A minibinder against a UDP-glycosyltransferase from Asteraceae

The surface that the binder covered on this Asteraceae UDP-glycosyltransferase comprised a helix face, the edge of a neighbouring β-sheet and the loops around them. Every gain, loss or tie described here is a computational estimate, as is every structure; nothing was measured.

Target sequence: MAEHGGRRWRLVLTSTPFQGHMSHMLHLATFLHSKGFSITMAHSDLNRPDPSNHPGLTFLPLRDNLSATTDFAGVSQFLQTLNDNCRPHFQQYLVQIMNSQKEASASEKESIVVIHDNLMFFAGSVADDLGLPSIILRTSSASFFTAINIIPQLLEQGRFPVQGIPTFKFSFRNKSD

Starting binder, 79 residues: MDDSPIRVEIERDDGGRVRIRARFGDIVFQAERDEGDEDSAKFYLRDNSDDDDDDLDDEEQLELMAALIEAILEYMADR

In silico complex, binder last:
Amino acid sequence: MAEHGGRRWRLVLTSTPFQGHMSHMLHLATFLHSKGFSITMAHSDLNRPDPSNHPGLTFLPLRDNLSATTDFAGVSQFLQTLNDNCRPHFQQYLVQIMNSQKEASASEKESIVVIHDNLMFFAGSVADDLGLPSIILRTSSASFFTAINIIPQLLEQGRFPVQGIPTFKFSFRNKSD
Amino acid sequence: MDDSPIRVEIERDDGGRVRIRARFGDIVFQAERDEGDEDSAKFYLRDNSDDDDDDLDDEEQLELMAALIEAILEYMADR
Repeated sequence: MAEHGGRRWRLVLTSTPFQGHMSHMLHLATFLHSKGFSITMAHSDLNRPDPSNHPGLTFLPLRDNLSATTDFAGVSQFLQTLNDNCRPHFQQYLVQIMNSQKEASASEKESIVVIHDNLMFFAGSVADDLGLPSIILRTSSASFFTAINIIPQLLEQGRFPVQGIPTFKFSFRNKSD
Repeated sequence: MDDSPIRVEIERDDGGRVRIRARFGDIVFQAERDEGDEDSAKFYLRDNSDDDDDDLDDEEQLELMAALIEAILEYMADR
């Protein structure tokens, strides 16, 4: 409920559905909520957080039509399909809350920002189309990119949601050597 | 207990790019605004210390990232 920079902010967060990424994004969301931000956590069907474990957060299941049995030829196809399928519902939600801001009283009005990791690029693209600001959490470490190369193997084994996917430490520190 | 261990700075470079840094000791998380896009910022991790230190625990990383996000939002609100 607190203001930051004289504004109320709704942070619309989304993360890849990998367990480590989702867990770290949820921890970030919870911490930001404790600072007084309003939070929407948009998430894939592949990894559904339990809302009862996170009171006060709003959850948006993105209807991506994916399941653990969905077959992909590789990580690029997986990421492209995930992004393509999440985009329409994410856009619909943002339009809905932008329209509700036009009717809100000054004390209830929220400024909207989209926060997403670099692999959920649909979210930044939708934000751009709607004229909303966005913040990209870049995980550019070489170890992250090395580990995503095993995603096709895990998809072939039907290991979503997500217990068998290697946990990347979703690091806000990236040390390049 | 009297310190805010995280310090936040906002900088503009010669090209008009905005850089926001959140510092915890020698560890720096940094966001840069994408060139030519006034409404976006890129976060990326860059260690500007002389020492190699990646032992920041998960809560310290969250605090640093949240401080950076707060600074970005304050910057956007002041425009």

The binder's fourth strand paired with the target strand around Ile136, while its helix lay across the target's Leu28, Phe31 and Trp9. Each step edited the best design so far, called the incumbent, and was judged against it.

The short version for the first step, Ile27→Leu with Phe29→Leu, was likely no change in binding. Neither position, both on the binder's third strand, had made steady contact. In a shifted pose, Leu29 met the target's Phe172 and Leu27 grazed its Asn174, apparently too peripheral to matter. The starting design remained the incumbent.

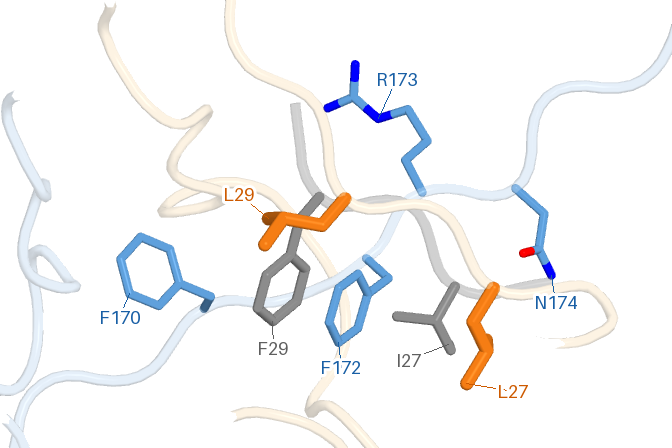
Phe29→Leu and Ile27→Leu near target Phe172 and Asn174, with old side chains gray, new ones orange and target residues blue. Only one of the repeated predictions is pictured each time, with dashes for its possible hydrogen bonds; a bond that most other predictions lack is treated as absent in the text.

According to the prediction, the variant with Ile27→Met, Asp39→Asn and Ile69→Trp bound far worse than the incumbent, and it was discarded. No reliable complex emerged. Only Ile69, on the binder's helix, had been in steady contact, nestled among target Leu28, Leu32 and Ile115. An indole may have been too bulky there, though that edit was not isolated.

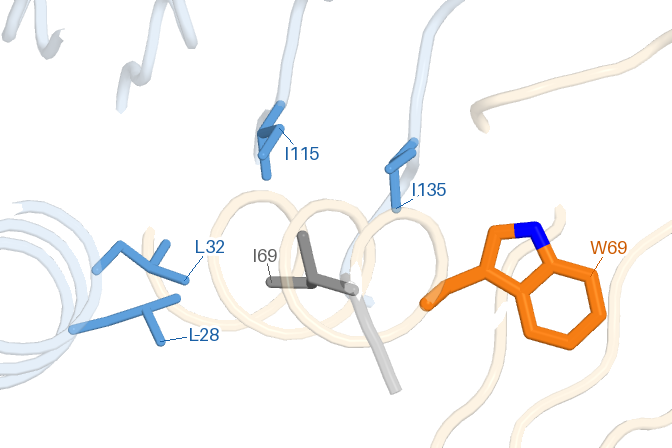
Ile69→Trp overlaid on the earlier pose, beside target Leu28, Leu32, Ile115 and Ile135.

With Asp52→Glu, Asp54→Leu and Leu73→Glu, the binder likely ranked far below the incumbent, and its placement became uncertain. The loop aspartates had been free of steady contacts, whereas the helix's Leu73 had rested against target Trp9, Phe37 and Val113. Burying a carboxylate among these nonpolar groups was the probable cost. The edits were dropped.

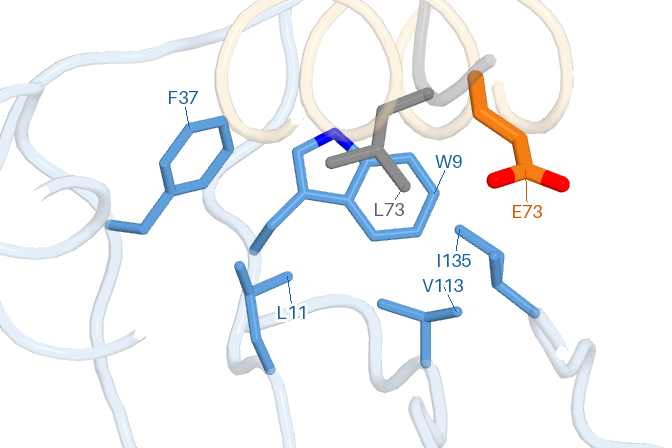
Leu73→Glu overlaid on the earlier pose, beside target Trp9, Phe37 and Val113.

Introduced together, Tyr44→His, Leu45→Pro and Asp58→Glu were a neutral change for predicted binding and were not kept. On the pairing strand, His44 touched target Ile136 where tyrosine had touched Arg138, and Pro45 newly met both. The helix's Glu58 gained a hydrogen bond to target His27. The pose moved, but these added contacts brought no net benefit.

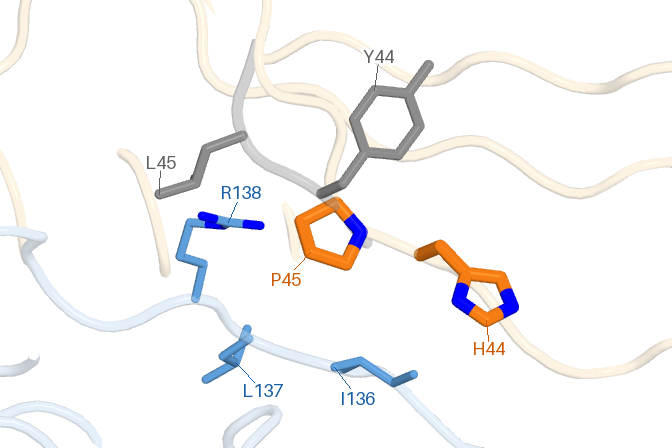
Leu45→Pro and Tyr44→His beside target Ile136, Leu137 and Arg138.

By the model's reckoning, the variant with Tyr44→Val and Gln61→Pro was about as good a binder as the incumbent, which stayed. Valine, well suited to strands, kept the contact with target Arg138 and added Ile136, while helix position 61 stayed off the interface. The binder's Met76 slipped away from target Trp9, perhaps offsetting any gain.

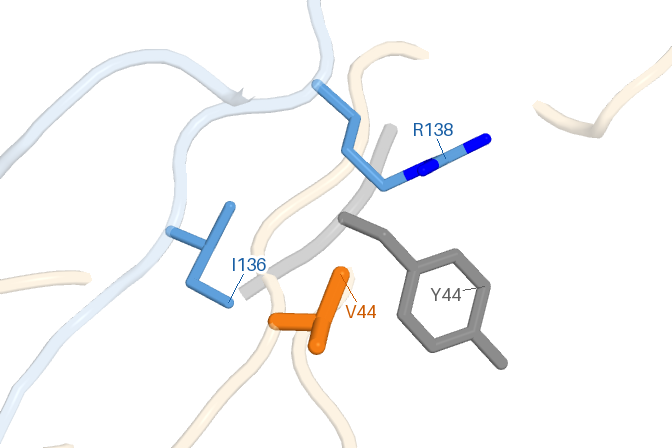
Tyr44→Val beside target Ile136 and Arg138.

Next to the incumbent, the variant with Glu70→Gln and Glu74→Lys was expected to bind about equally well, and it was set aside. Gln70 retained target Phe37 but lost His4, and Lys74 gave up a faint touch on target Gly5. Neither helix charge appeared essential.

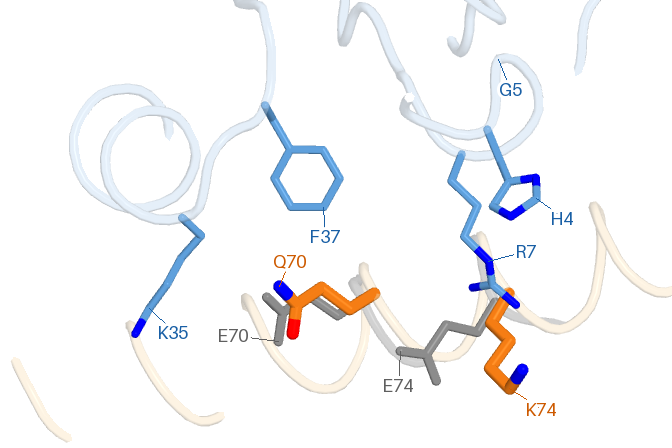
Glu70→Gln and Glu74→Lys near target His4, Gly5 and Phe37.

For Phe43→Tyr, Glu63→Ile and Ala66→Arg, the short version was likely worse binding, with no dependable pose. Phe43 had lain against target Ile135 and bonded through its backbone to Ile136, while helix residues 63 and 66 had touched target Phe31. A hydroxyl or a long cation might have suited these nonpolar surroundings poorly. None was retained.

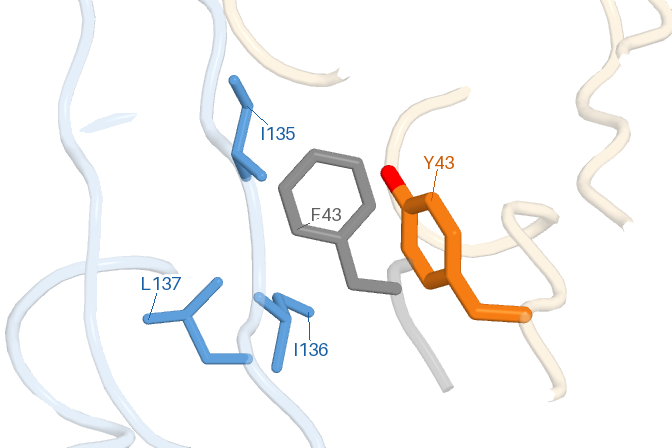
Phe43→Tyr overlaid on the earlier pose, beside target Ile135, Ile136 and Leu137.

The prediction had the variant with Phe43→Leu and Asp55→Glu binding worse than the incumbent, again without a trustworthy complex, and it too was dropped. The loop's Asp55 had made no steady contact, so suspicion fell on position 43. Leucine preserved hydrophobicity but perhaps lacked the shape to support the pairing strand.

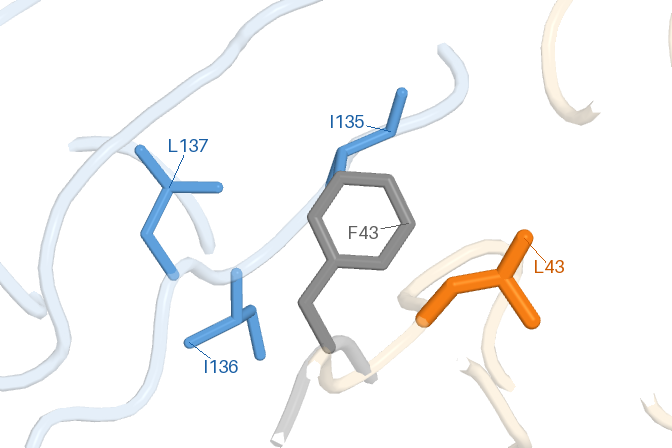
Phe43→Leu overlaid on the earlier pose, beside target Ile135, Ile136 and Leu137.

With Leu56→Thr and Ile72→Met, the binder likely ranked far below the incumbent and could not be placed with confidence. The helix's Ile72 had leaned on target Ile135, and the loop's Leu56 had no steady partner. Flexible methionine may have fitted less snugly, although the contacts hardly explained so large a fall. Both were rejected.

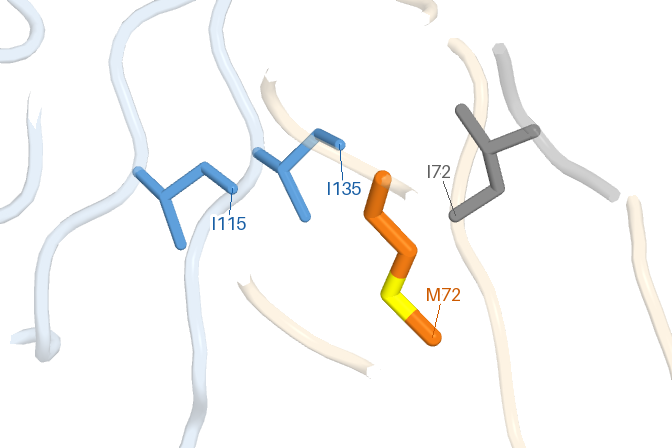
Ile72→Met overlaid on the earlier pose, beside target Ile115 and Ile135.

In combination, Tyr44→Val, Gln61→Val and Met76→Phe were a large improvement for predicted binding, and the variant became the incumbent. Val44 again spanned target Ile136 and Arg138, and Val61 made no steady contact. Near the helix end, Phe76 met target Trp9 and Pro133 as methionine had, but with a rigid aromatic face. As the pose shifted, the binder's Arg46 reached target Arg138 and its Leu56 formed a backbone hydrogen bond to His24. Since Val44 had already appeared in a tie, Phe76 was a plausible contributor, though it was never tested alone.

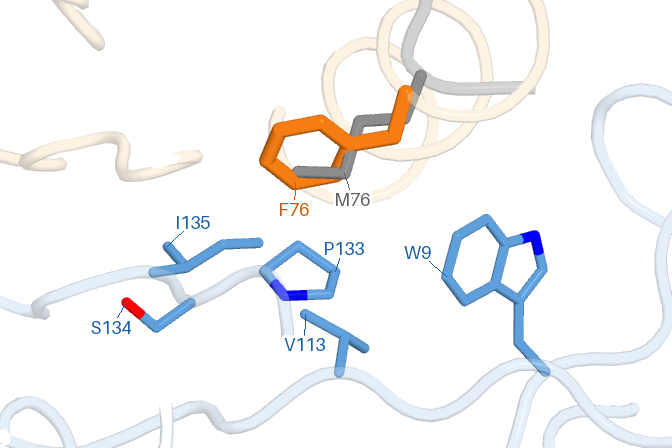
Met76→Phe beside target Trp9, Val113, Pro133 and Ile135.

As modelled, the variant with Asp39→Gly and Lys42→Arg was a weaker binder than the new incumbent and was passed over. Loop position 39 remained out of contact. On the pairing strand, Arg42 preserved lysine's salt bridge to target Asp128 but lost its hydrogen bond to Ser134, suggesting that geometry mattered as well as charge. The binder's Leu56 also left target His24 and Thr139.

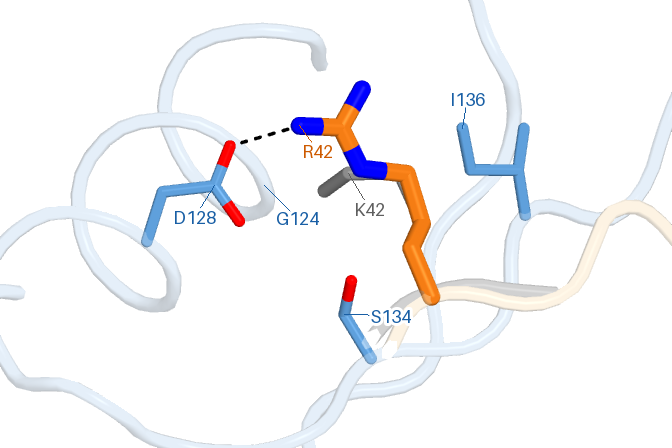
Lys42→Arg beside target Asp128, Ser134 and Ile136.

Against the incumbent, the variant with Phe43→Tyr, Met65→Asn and Ala66→Glu was predicted to bind far worse, and it yielded no credible pose. Met65 had covered target His24, Leu28 and Leu137, and Ala66 had faced Phe31. Polar replacements probably spoiled this oily helix face, though Tyr43 on the strand could also have contributed. The incumbent stood.

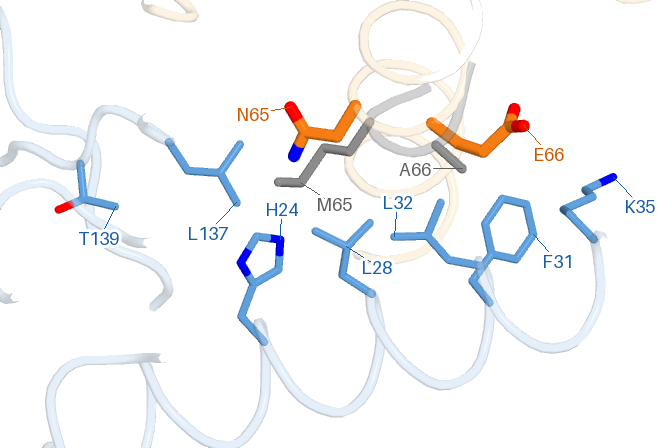
Ala66→Glu and Met65→Asn near target Leu28, Phe31 and Leu137.

The verdict on Leu45→Asn with Asp53→Tyr was likely far worse binding, and neither was kept. In the incumbent, Leu45 touched target Ile135 and Leu137 and made backbone hydrogen bonds with Ile136 and Arg138. Asn45 held none of these, suggesting that this end of the pairing had come apart. The loop's Tyr53 found target Thr139's distant neighbour in sequence, Thr167, without compensating.

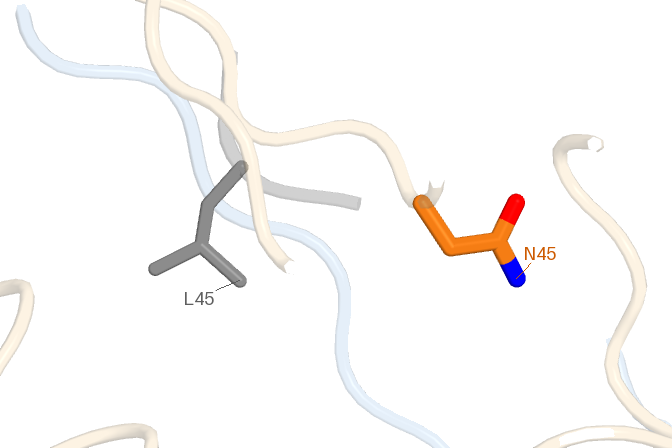
Leu45→Asn, with no target residue close enough to be drawn.

According to the prediction, the variant with Val44→Asn and Asp55→Glu bound far worse than the incumbent, which remained. Asn44 exchanged valine's packing against target Ile136 and Arg138 for a hydrogen bond to Arg138. Glu55 stayed unengaged, and the adjacent Leu56 lost its hold. Asparagine's small nonpolar surface and weak strand preference were plausible causes.

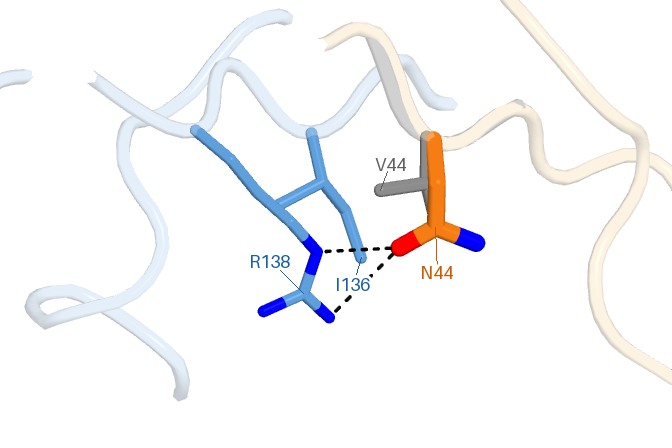
Val44→Asn beside target Ile136 and Arg138.

With Arg46→Trp, Ala66→Trp and Phe76→Asn, the binder likely ranked alongside the incumbent and did not replace it. Trp46 maintained the strand's contact with target Arg138. Trp66 extended from target Phe31 to Leu32 and Lys35, whereas Asn76 lost Trp9 and only brushed Pro133. Extra burial in mid-helix may have balanced the loss at its end.

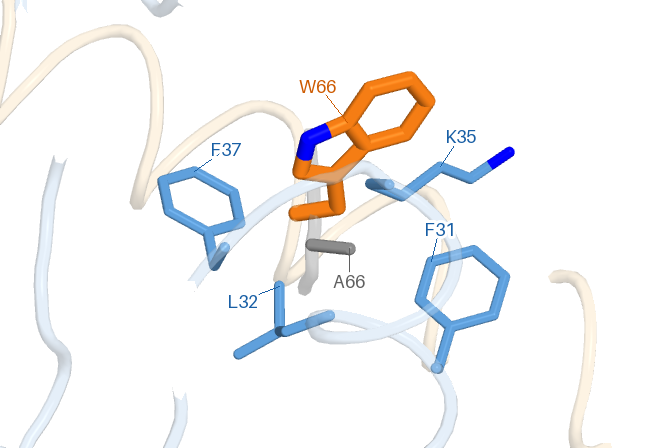
Ala66→Trp beside target Phe31, Leu32, Lys35 and Phe37.

Introduced into the helix, Glu63→Tyr, Ala66→Leu and Ala77→Asp were a predicted setback and were abandoned. Tyr63 lost target Phe31 and scarcely reached Lys35, while Leu66 touched both. Asp77 formed a salt bridge with target Arg7 but surrendered alanine's backbone bond to it and its contact with Gly5. The exposed ion pair may have been a poor trade for that close fit.

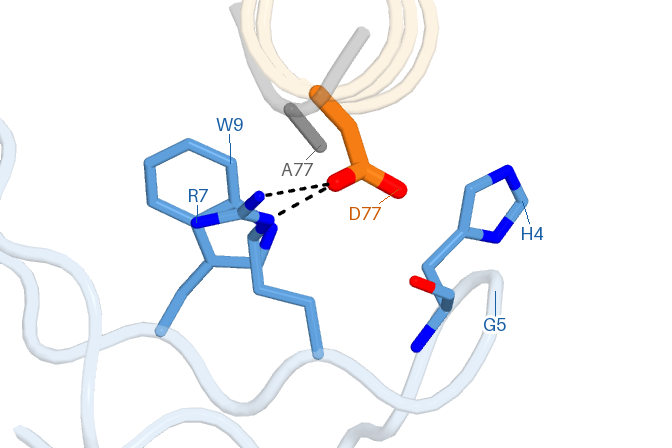
Ala77→Asp near target His4, Gly5, Arg7 and Trp9.

By the model's reckoning, the variant with Ala41→Gln, Asp54→Gln and Ile69→Met was a weaker binder than the incumbent, and it was not adopted. In the loops, Gln41 added a hydrogen bond to the backbone of target Gly131, and Gln54 made no steady contact. Met69 reached target Leu137 but lost Leu28 and Ile135, hinting that isoleucine's branched shape fitted better.

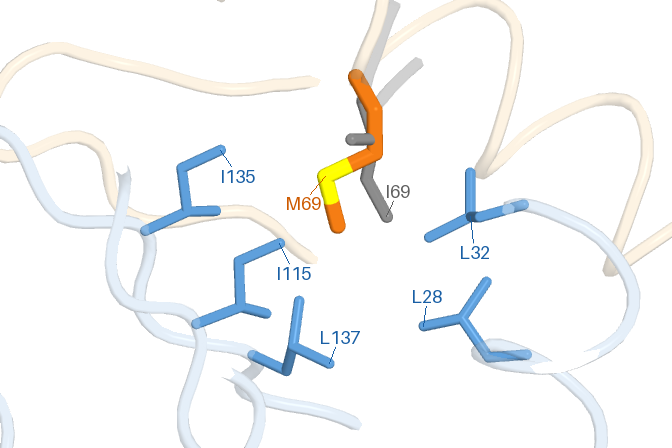
Ile69→Met among target Leu28, Leu32, Ile115, Ile135 and Leu137.

Next to the incumbent, the variant with Arg12→Thr and Ala41→Pro was predicted to bind better, and it took over. Position 12, on the first strand, had no steady contact before or after. Pro41 kept alanine's contact with target Pro133 and its backbone bond with Ser134, while the binder's Ser40 newly engaged target Asp128 and Gly131. Proline may have stiffened the loop leading into the pairing strand, though the edits were not separated. Leu56 again left target His24 and Thr139, so those contacts appeared dispensable.

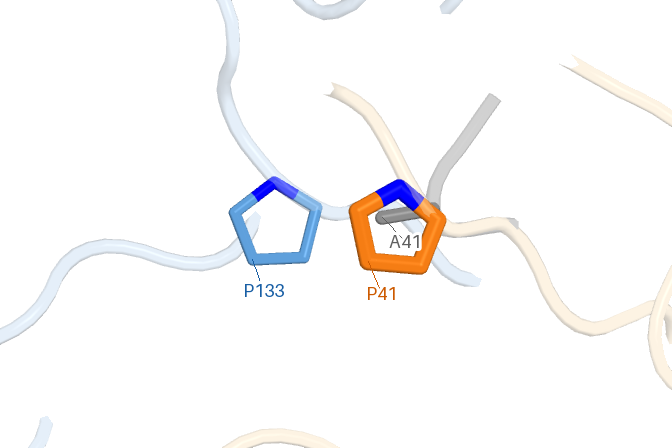
Ala41→Pro beside target Pro133.

This variant was the best overall, carrying Arg12→Thr, Ala41→Pro, Tyr44→Val, Gln61→Val and Met76→Phe. It was predicted to bind far better than the starting design, through a confidently modelled interface.

Final binder: MDDSPIRVEIETDDGGRVRIRARFGDIVFQAERDEGDEDSPKFVLRDNSDDDDDDLDDEEVLELMAALIEAILEYFADR

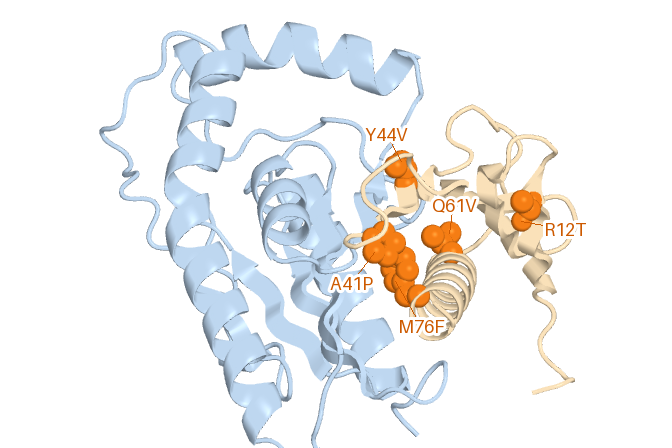
The final complex, with the target pale blue, the binder pale orange and side chains that differ from the start as orange spheres.

Although edits always came in groups, the predictions favored a consistent pattern. One part was a binder strand paired with the target from Ser134 to Arg138, entered through proline at 41. It carried lysine at 42 for target Asp128 and Ser134, phenylalanine at 43, and nonpolar side chains such as valine and leucine at 44 and 45. The other was a hydrophobic helix face: Leu62, Met65 and Ala66 over target Leu28 and Phe31, branched isoleucines at 69 and 72 against Ile135, and Leu73 and Phe76 around Trp9, with a small residue at 77. Position 66 appeared to have room for a larger ring. The predictions disfavored variants with asparagine in the pairing strand, charged or polar groups at 65, 66 or 73, or replacements for Phe43, Ile69 or Ile72, and added polar contacts did not make up for lost packing.